Fitting a nanobody to a rhodanese-like domain

How does a protein grip a surface where hydrophobic side chains, charges and exposed backbone lie side by side? Covering the greasy parts is rewarded, but every polar group buried along the way gives up water and needs a new partner. That is the problem on our target, a rhodanese-like domain-containing protein from Thermoprotei, where the site spans the end of a helix, a strand and neighbouring loops.

Here is the target: MLIFYPLDLNNIWCYIMSSYIELWDAREVLDLISKGALIIDVRLEAAYAKEHIPGAINIPLKNLEERIEELPRDKPIIVYCTNVDCETSHMAALKLASLGFKNIYRFRPGVKGWEAQGQPVEKSL

And here is the starting nanobody: QVQLVESGGALVQPGGSLRLSCAASGFTVSNYVMRWYRQAPGKEREWVAGMAPYDGTTSYEDSVKGRFTISRDDARNTVYLQMNSLKPEDTAVYYCNVLKGREYWGQGTQVTVSS

Co-folded model of the target and the binder:
Amino acid sequence: MLIFYPLDLNNIWCYIMSSYIELWDAREVLDLISKGALIIDVRLEAAYAKEHIPGAINIPLKNLEERIEELPRDKPIIVYCTNVDCETSHMAALKLASLGFKNIYRFRPGVKGWEAQGQPVEKSL
Amino acid sequence: QVQLVESGGALVQPGGSLRLSCAASGFTVSNYVMRWYRQAPGKEREWVAGMAPYDGTTSYEDSVKGRFTISRDDARNTVYLQMNSLKPEDTAVYYCNVLKGREYWGQGTQVTVSS
């Protein structure tokens, strides 16, 4: 989904193609995963281990570029972090876009929003 | 350890039916998104069907909608793919898949639809 913003370029309305699509509903996340998407927790390993969205792959933002070969280019990629205030997933989505990924989603509510929407969480033990 | 073992692949005539099974161990199938993929000779592996955890909401690739049904038996920890009205273009190796910290794949089971 494209997000359109007005820009003042010689009095012409322009739109900016968004580098990723924001998701707010956990059911949208599940639907995408059901259709082949991968979901990536971009927080540090300690945060992932305490609780994460079931099935999520942990690739901390700081390691994303060096681990990029682990990610398929032909599948949708969903990134998330802690909550709606966490900018780490925004930065991860932009990094993926800069590295040539074209089907990127950001689950804005993060793992806390996931849980608040009544969805179970998983621990790495 | 996570293991997925597919079975049920066979040679069938066009218009026939077949049920594939994916026996899972090392995790509870109802807690994860379970998916079926297929790979025809010389082609890339493609998504076929998926099932969400818990409530089991299903989704299908357009070419199999109305013909294929994904289901699961939580007591047996097994996922199924019921394939009806089979066509020659359904010929492929079928793979079970789970996303649990990484993708896990079974060995695949061959389905051949031919006269």
């Amino acid at each position: 989904m494209l997000i359109f913003y007005p820009l003042d370029l010689n009095n012409i309305w322009c739109y900016i193609m968004s580098s990723y699509i924001e998701l707010w509903d956990a059911r949208e996340v599940l639907d995408l995963i059901s259709k082949g998407a991968l979901i990536i927790d971009v927080r540090l390993e300690a945060a992932y281990a305490k609780e994460h969205i079931p099935g999520a792959i942990n690739i901390p933002l700081k390691n994303l570029e060096e681990r990029i070969e682990e990610l398929p280019r032909d599948k949708p990629i969903i990134v998330y972090c802690t909550n709606v205030d966490c900018e780490t997933s925004h930065m991860a989505a932009l990094k993926l876009a800069s590295l040539g990924f074209k089907n990127i989603y950001r689950f804005r509510p993060g793992v806390k929003g996931w849980e608040a929407q009544g969805q179970p969480v998983e621990k790495s033990l | 350890q996570v293991q997925l073992v597919e079975s049920g692949g066979a040679l069938v005539q066009p218009g026939g039916s077949l049920r594939l099974s994916c026996a899972a161990s090392g995790f509870t199938v109802s807690n994860y998104v379970m998916r079926w993929y297929r790979q025809a000779p010389g082609k890339e592996r493609e998504w076929v069907a998926g099932m969400a955890p818990y409530d089991g909401t299903t989704s299908y690739e357009d070419s199999v909608k109305g013909r294929f049904t994904i289901s699961r038996d939580d007591a047996r920890n097994t996922v199924y793919l019921q394939m009806n009205s089979l066509k020659p273009e359904d010929t492929a190796v079928y793979y079970c898949n789970v996303l649990k910290g990484r993708e896990y794949w079974g060995q695949g089971t061959q389905v051949t639809v031919s006269s």

All structures and binding changes here are computed, and none is measured in an experiment. Residues are numbered sequentially along each chain, with no antibody scheme.

At the start, the nanobody's V33, R35 and W47 gather around the helix end, target residues I33 to A37, while its CDR3 loop meets target L38, G55, I57 and K75. Each step edits the best design so far, which we call the baseline.

We begin with V33L in CDR1, where the valine rests against target I33 and S34. The edit is predicted to diminish binding sharply, and the baseline stands. The variant cannot be placed on the target with confidence. Leucine is just one carbon larger but branches farther out, so the likely lesson is that the fit against this helix is tight.

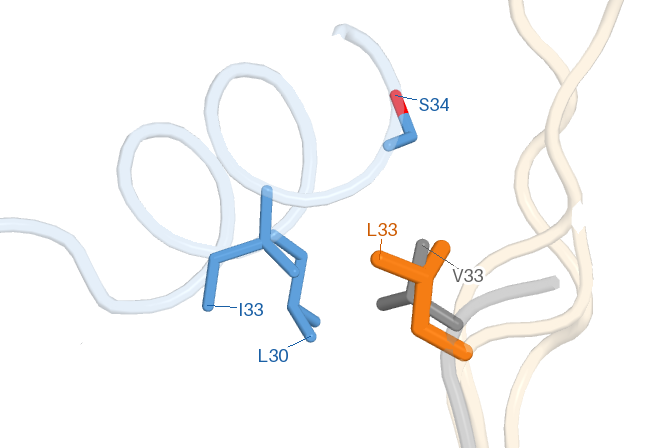
V33L beside target L30, I33 and S34, with the old side chain gray, the new one orange and target residues blue. Dashes in these pictures mark polar contacts in a single prediction; a bond that most other predictions lack is treated as absent in the text.

Next is G101F in CDR3. The glycine forms a backbone-to-backbone hydrogen bond with target G55. Predicted binding is far weaker, so glycine stays. No reliable pose emerges. Phenylalanine has the same backbone groups to offer, but its ring may keep the chains from coming close enough to pair.

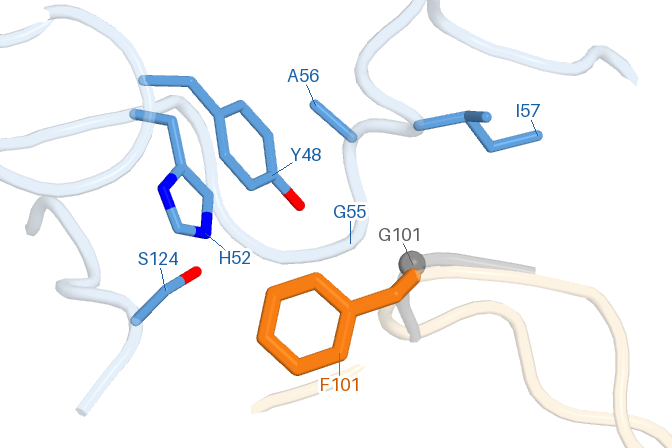
G101F laid onto the earlier pose, near target Y48, G55, A56 and I57.

Now we combine Y32R, S59H and G101L. The tyrosine lies against target G55 and E122 and hydrogen bonds to the latter, the serine touches target K35, and the glycine pairs with target G55. The result is a large predicted loss, and none of the edits is kept. With the bound arrangement uncertain and all three changed together, we cannot assign blame.

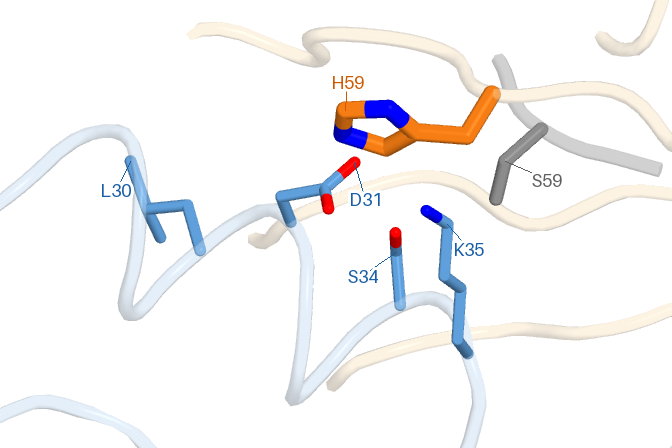
S59H with target L30, D31, S34 and K35.

The following step takes Y32R alone, replacing the CDR1 ring that meets target G55 and E122. Predicted binding is again much weaker, and the baseline is unchanged. No dependable complex forms, so this edit is damaging by itself. Arginine near a glutamate looks attractive on paper, but a long, charged chain probably cannot replace the ring's packing.

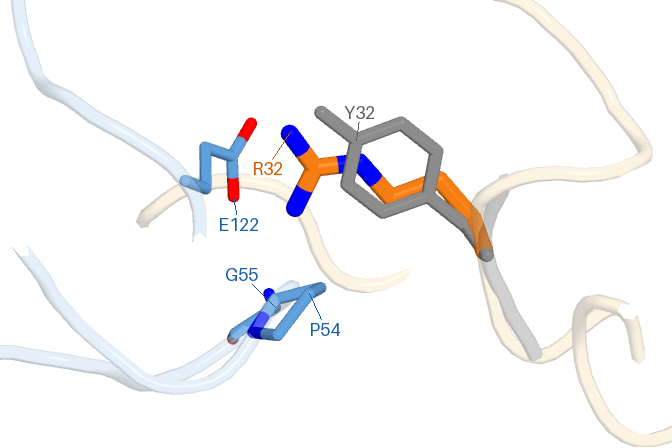
Y32R overlaid on the earlier pose, with target P54, G55 and E122.

Then come N31L, Y32L and Y54G together. The binder's N31 grazes target P54, its Y32 contacts target G55 and E122, and its Y54, in CDR2, leans on target P120. The set is predicted to boost binding and becomes the baseline. Binder L31 still only brushes target P54, L32 now packs against that proline, and G54 has no steady partner. Meanwhile binder L99 reaches target G55, and binder K100 gains a salt bridge to target E122. Shedding two bulky rings may let the nanobody settle differently, though no single edit can take the credit.

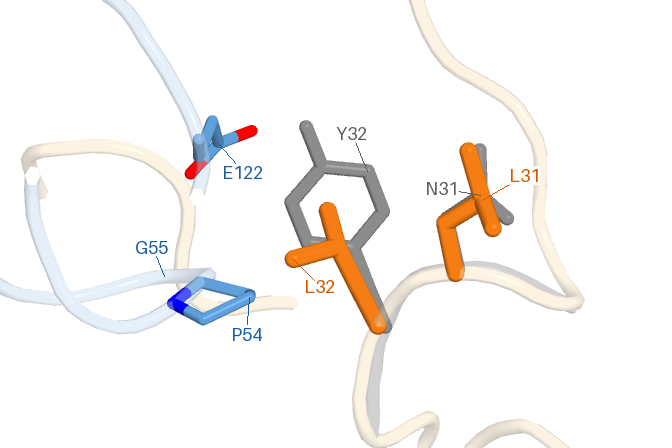
Y32L and N31L with target P54, G55 and E122.

Consider D55T in CDR2. This aspartate began with a salt bridge to target R27 but has no steady contact in the current baseline. The predicted loss is large, and we keep aspartate. The variant has no trustworthy pose, and the contacts do not explain why. Perhaps the aspartate shapes the turn, or its charge helps at a distance.

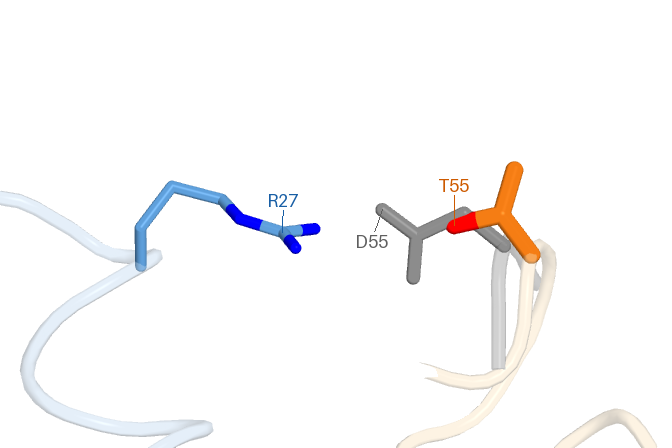
D55T placed on the earlier pose, near target R27.

Nearby is T57S. The threonine originally hydrogen bonded to target R27, and it too now lacks a regular partner. Predicted binding is stronger, so serine joins the baseline. It makes no lasting contact either, which leaves the benefit of removing a methyl group unexplained, possibly an effect on the loop's shape.

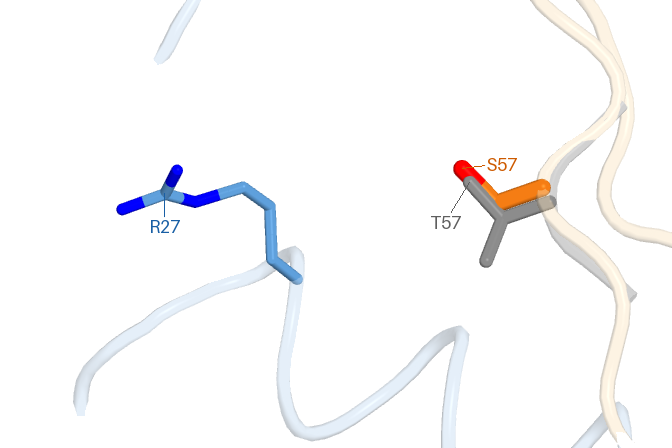
T57S with target R27.

The next step joins R35I, S59D and L99F. The arginine hydrogen bonds to the backbone of target I33, G36 and A37, the serine touches target K35, and the leucine covers target L38, G55 and I57. Together the edits are predicted to diminish binding greatly, and all are dropped. The nanobody finds no convincing position. Isoleucine's side chain cannot donate hydrogen bonds to the carbonyls at a helix end, which makes R35I a suspect, but this step does not isolate it.

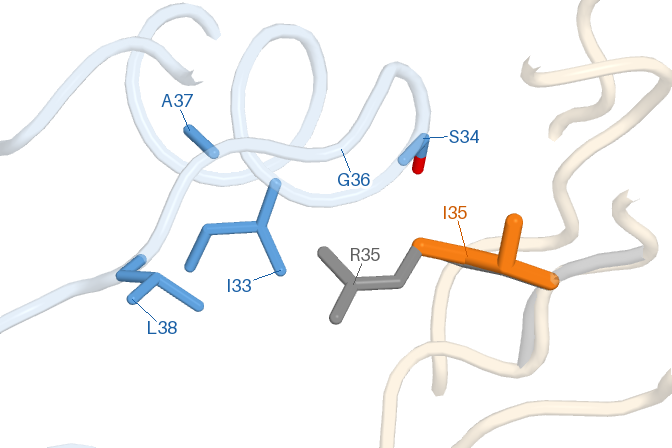
R35I superimposed on the earlier pose, with target I33, S34, G36 and A37.

What about K100L in CDR3, where the lysine forms the salt bridge with target E122? Predicted binding falls steeply, and lysine remains. The complex is no longer clearly defined. Leucine preserves a hydrocarbon chain but removes the charge, suggesting that the ion pair matters.

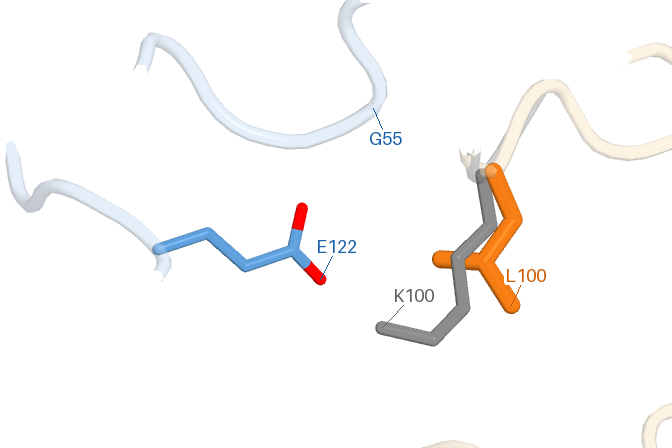
K100L laid onto the earlier pose, beside target G55 and E122.

We turn to S30R, at a CDR1 serine with no consistent target contact. Predicted binding is essentially unchanged, and the baseline keeps serine. The arginine finds no partner either, presumably because this position lies clear of the interface.

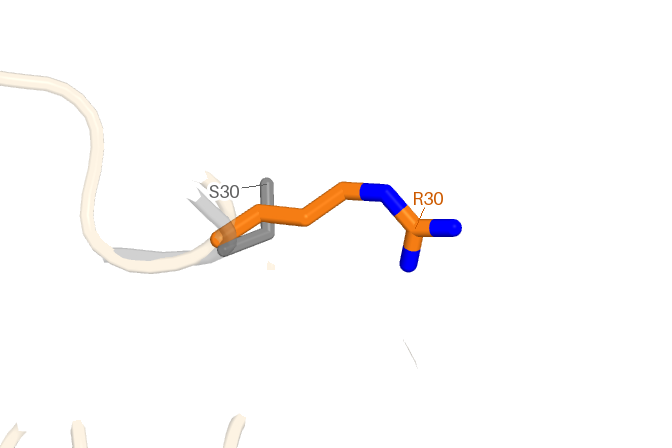
S30R, with no target residue close enough to be drawn.

In CDR2, A52V enlarges an alanine that only skims target S34. This brings a predicted gain, and we carry it forward. The valine packs against target L30, and binder S59 picks up a hydrogen bond to target S34. The added methyl groups plausibly fill a gap beside the helix and steady the neighbouring contacts.

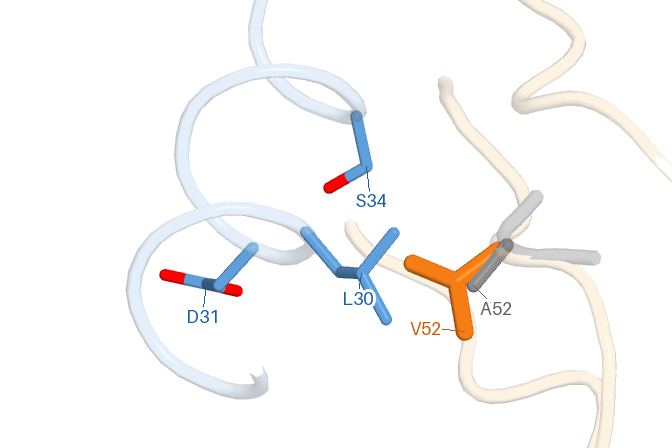
A52V with target L30, D31 and S34.

V29F enlarges a CDR1 residue that has no stable contact with the target. It is predicted to boost binding and enters the baseline. The phenylalanine also stays off the target, but binder L31 now packs on target P120. Binder R35 is no longer near the like charge of target K75, and binder P53 leaves target L30. The effect therefore looks indirect, perhaps through repacking that repositions CDR1.

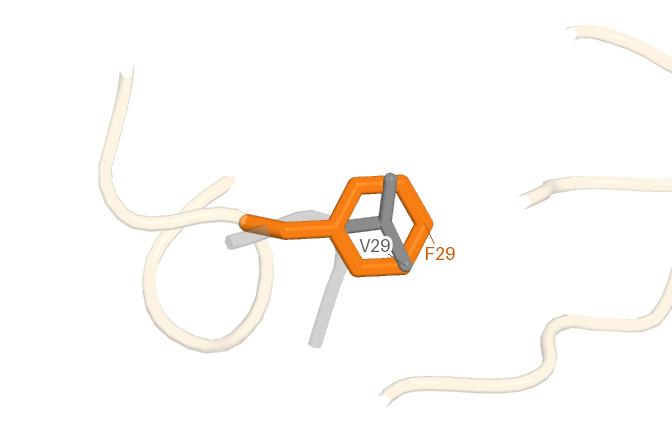
V29F, with no target residue near enough to show.

With G101Y we return to the glycine whose backbone pairs with target G55. Predicted binding is far weaker, and the edit is discarded. The tyrosine makes only glancing contact with target Y48, G55, A56 and I57, and the backbone hydrogen bond is gone. As with phenylalanine, bulk seems to prevent close approach, although the loop may also need glycine's flexibility.

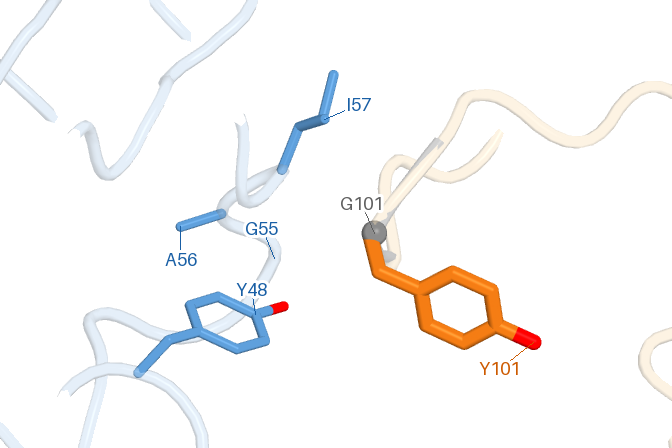
G101Y with target Y48, G55, A56 and I57.

L32N replaces the leucine resting on target P54 with a polar residue of similar size. We see a predicted loss, so leucine stays. The asparagine hydrogen bonds to target E122 but gives up the proline contact. An exposed hydrogen bond competes with water, and here it is probably worth less than nonpolar packing.

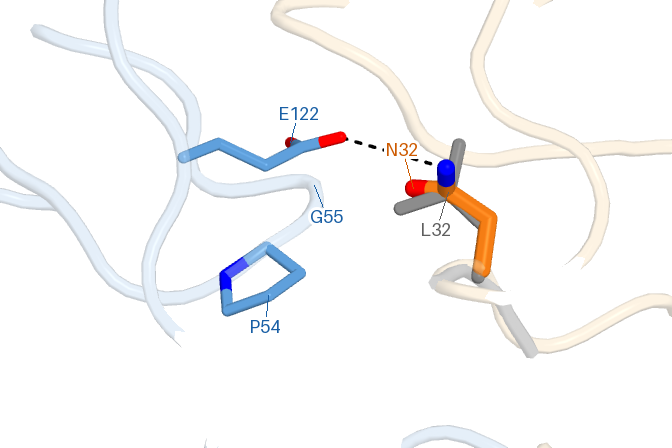
L32N with target P54, G55 and E122.

Now take S59Q. By this point the CDR2 serine hydrogen bonds to target D31 and S34 and touches target K35. The edit is predicted to diminish binding severely and is set aside. No credible docking results. Glutamine can also form hydrogen bonds, but it is likely too long for a place so near the helix.

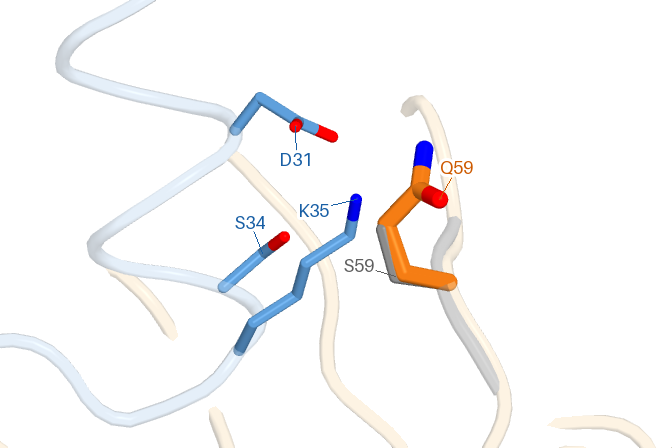
S59Q overlaid on the earlier pose, with target D31, S34 and K35.

L99Q alters the CDR3 leucine lying across target L38, G55 and I57. The predicted loss is large, and the baseline holds. Glutamine still touches target L38 and hydrogen bonds to the backbone of G55, but no longer packs on I57. Binder D55 regains its salt bridge to target R27, while binder R35 loses its hydrogen bond to target G36. The new polar contacts apparently cannot pay for poorer coverage of a hydrophobic patch.

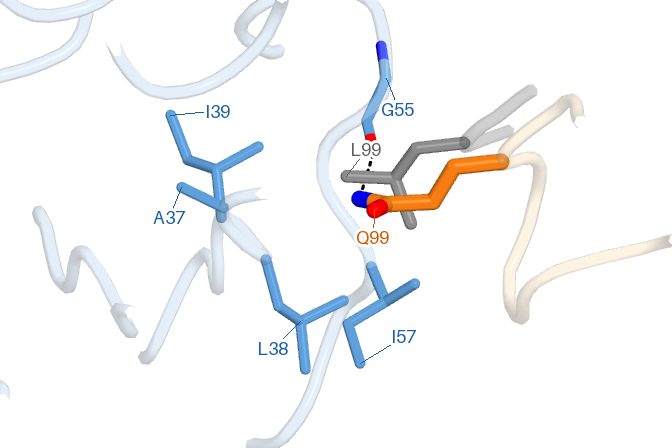
L99Q with target L38, G55 and I57.

The best design overall thus carries V29F, N31L, Y32L, A52V, Y54G and T57S. Its predicted binding is far stronger than that of the starting nanobody, and its interface is modelled with confidence.

Its sequence is: QVQLVESGGALVQPGGSLRLSCAASGFTFSLLVMRWYRQAPGKEREWVAGMVPGDGSTSYEDSVKGRFTISRDDARNTVYLQMNSLKPEDTAVYYCNVLKGREYWGQGTQVTVSS

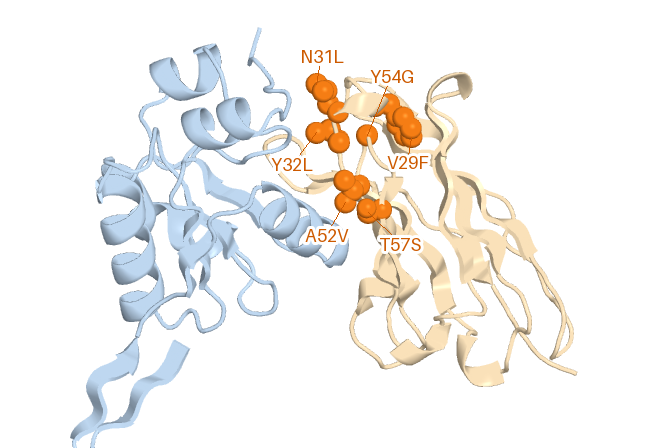
The whole final complex, with the target pale blue, the binder pale orange and side chains that differ from the start as orange spheres.

So what does this target want? Along its helix, the predictions favor compact binder side chains: V33 against target I33 and S34, V52 against target L30, and S59 bonding to target D31 and S34. At the helix end they favor hydrogen bond donors for exposed backbone, supplied by binder R35 and framework W47, although neither is tested alone.

In CDR3, they favor hydrophobic L99 over target L38 and I57, positive K100 facing target E122, and glycine at 101 for backbone pairing with target G55. The untested binder E103 adds a salt bridge to target K75. In CDR1, binder L31 and L32 meet target P120 and P54, while binder F29, D55 and S57 are preferred even without steady contacts.

The predictions argue against extra bulk at binder positions 33, 59 and 101, against removing the charge at 100, and against trading the nonpolar packing at 32 or 99 for a hydrogen bond.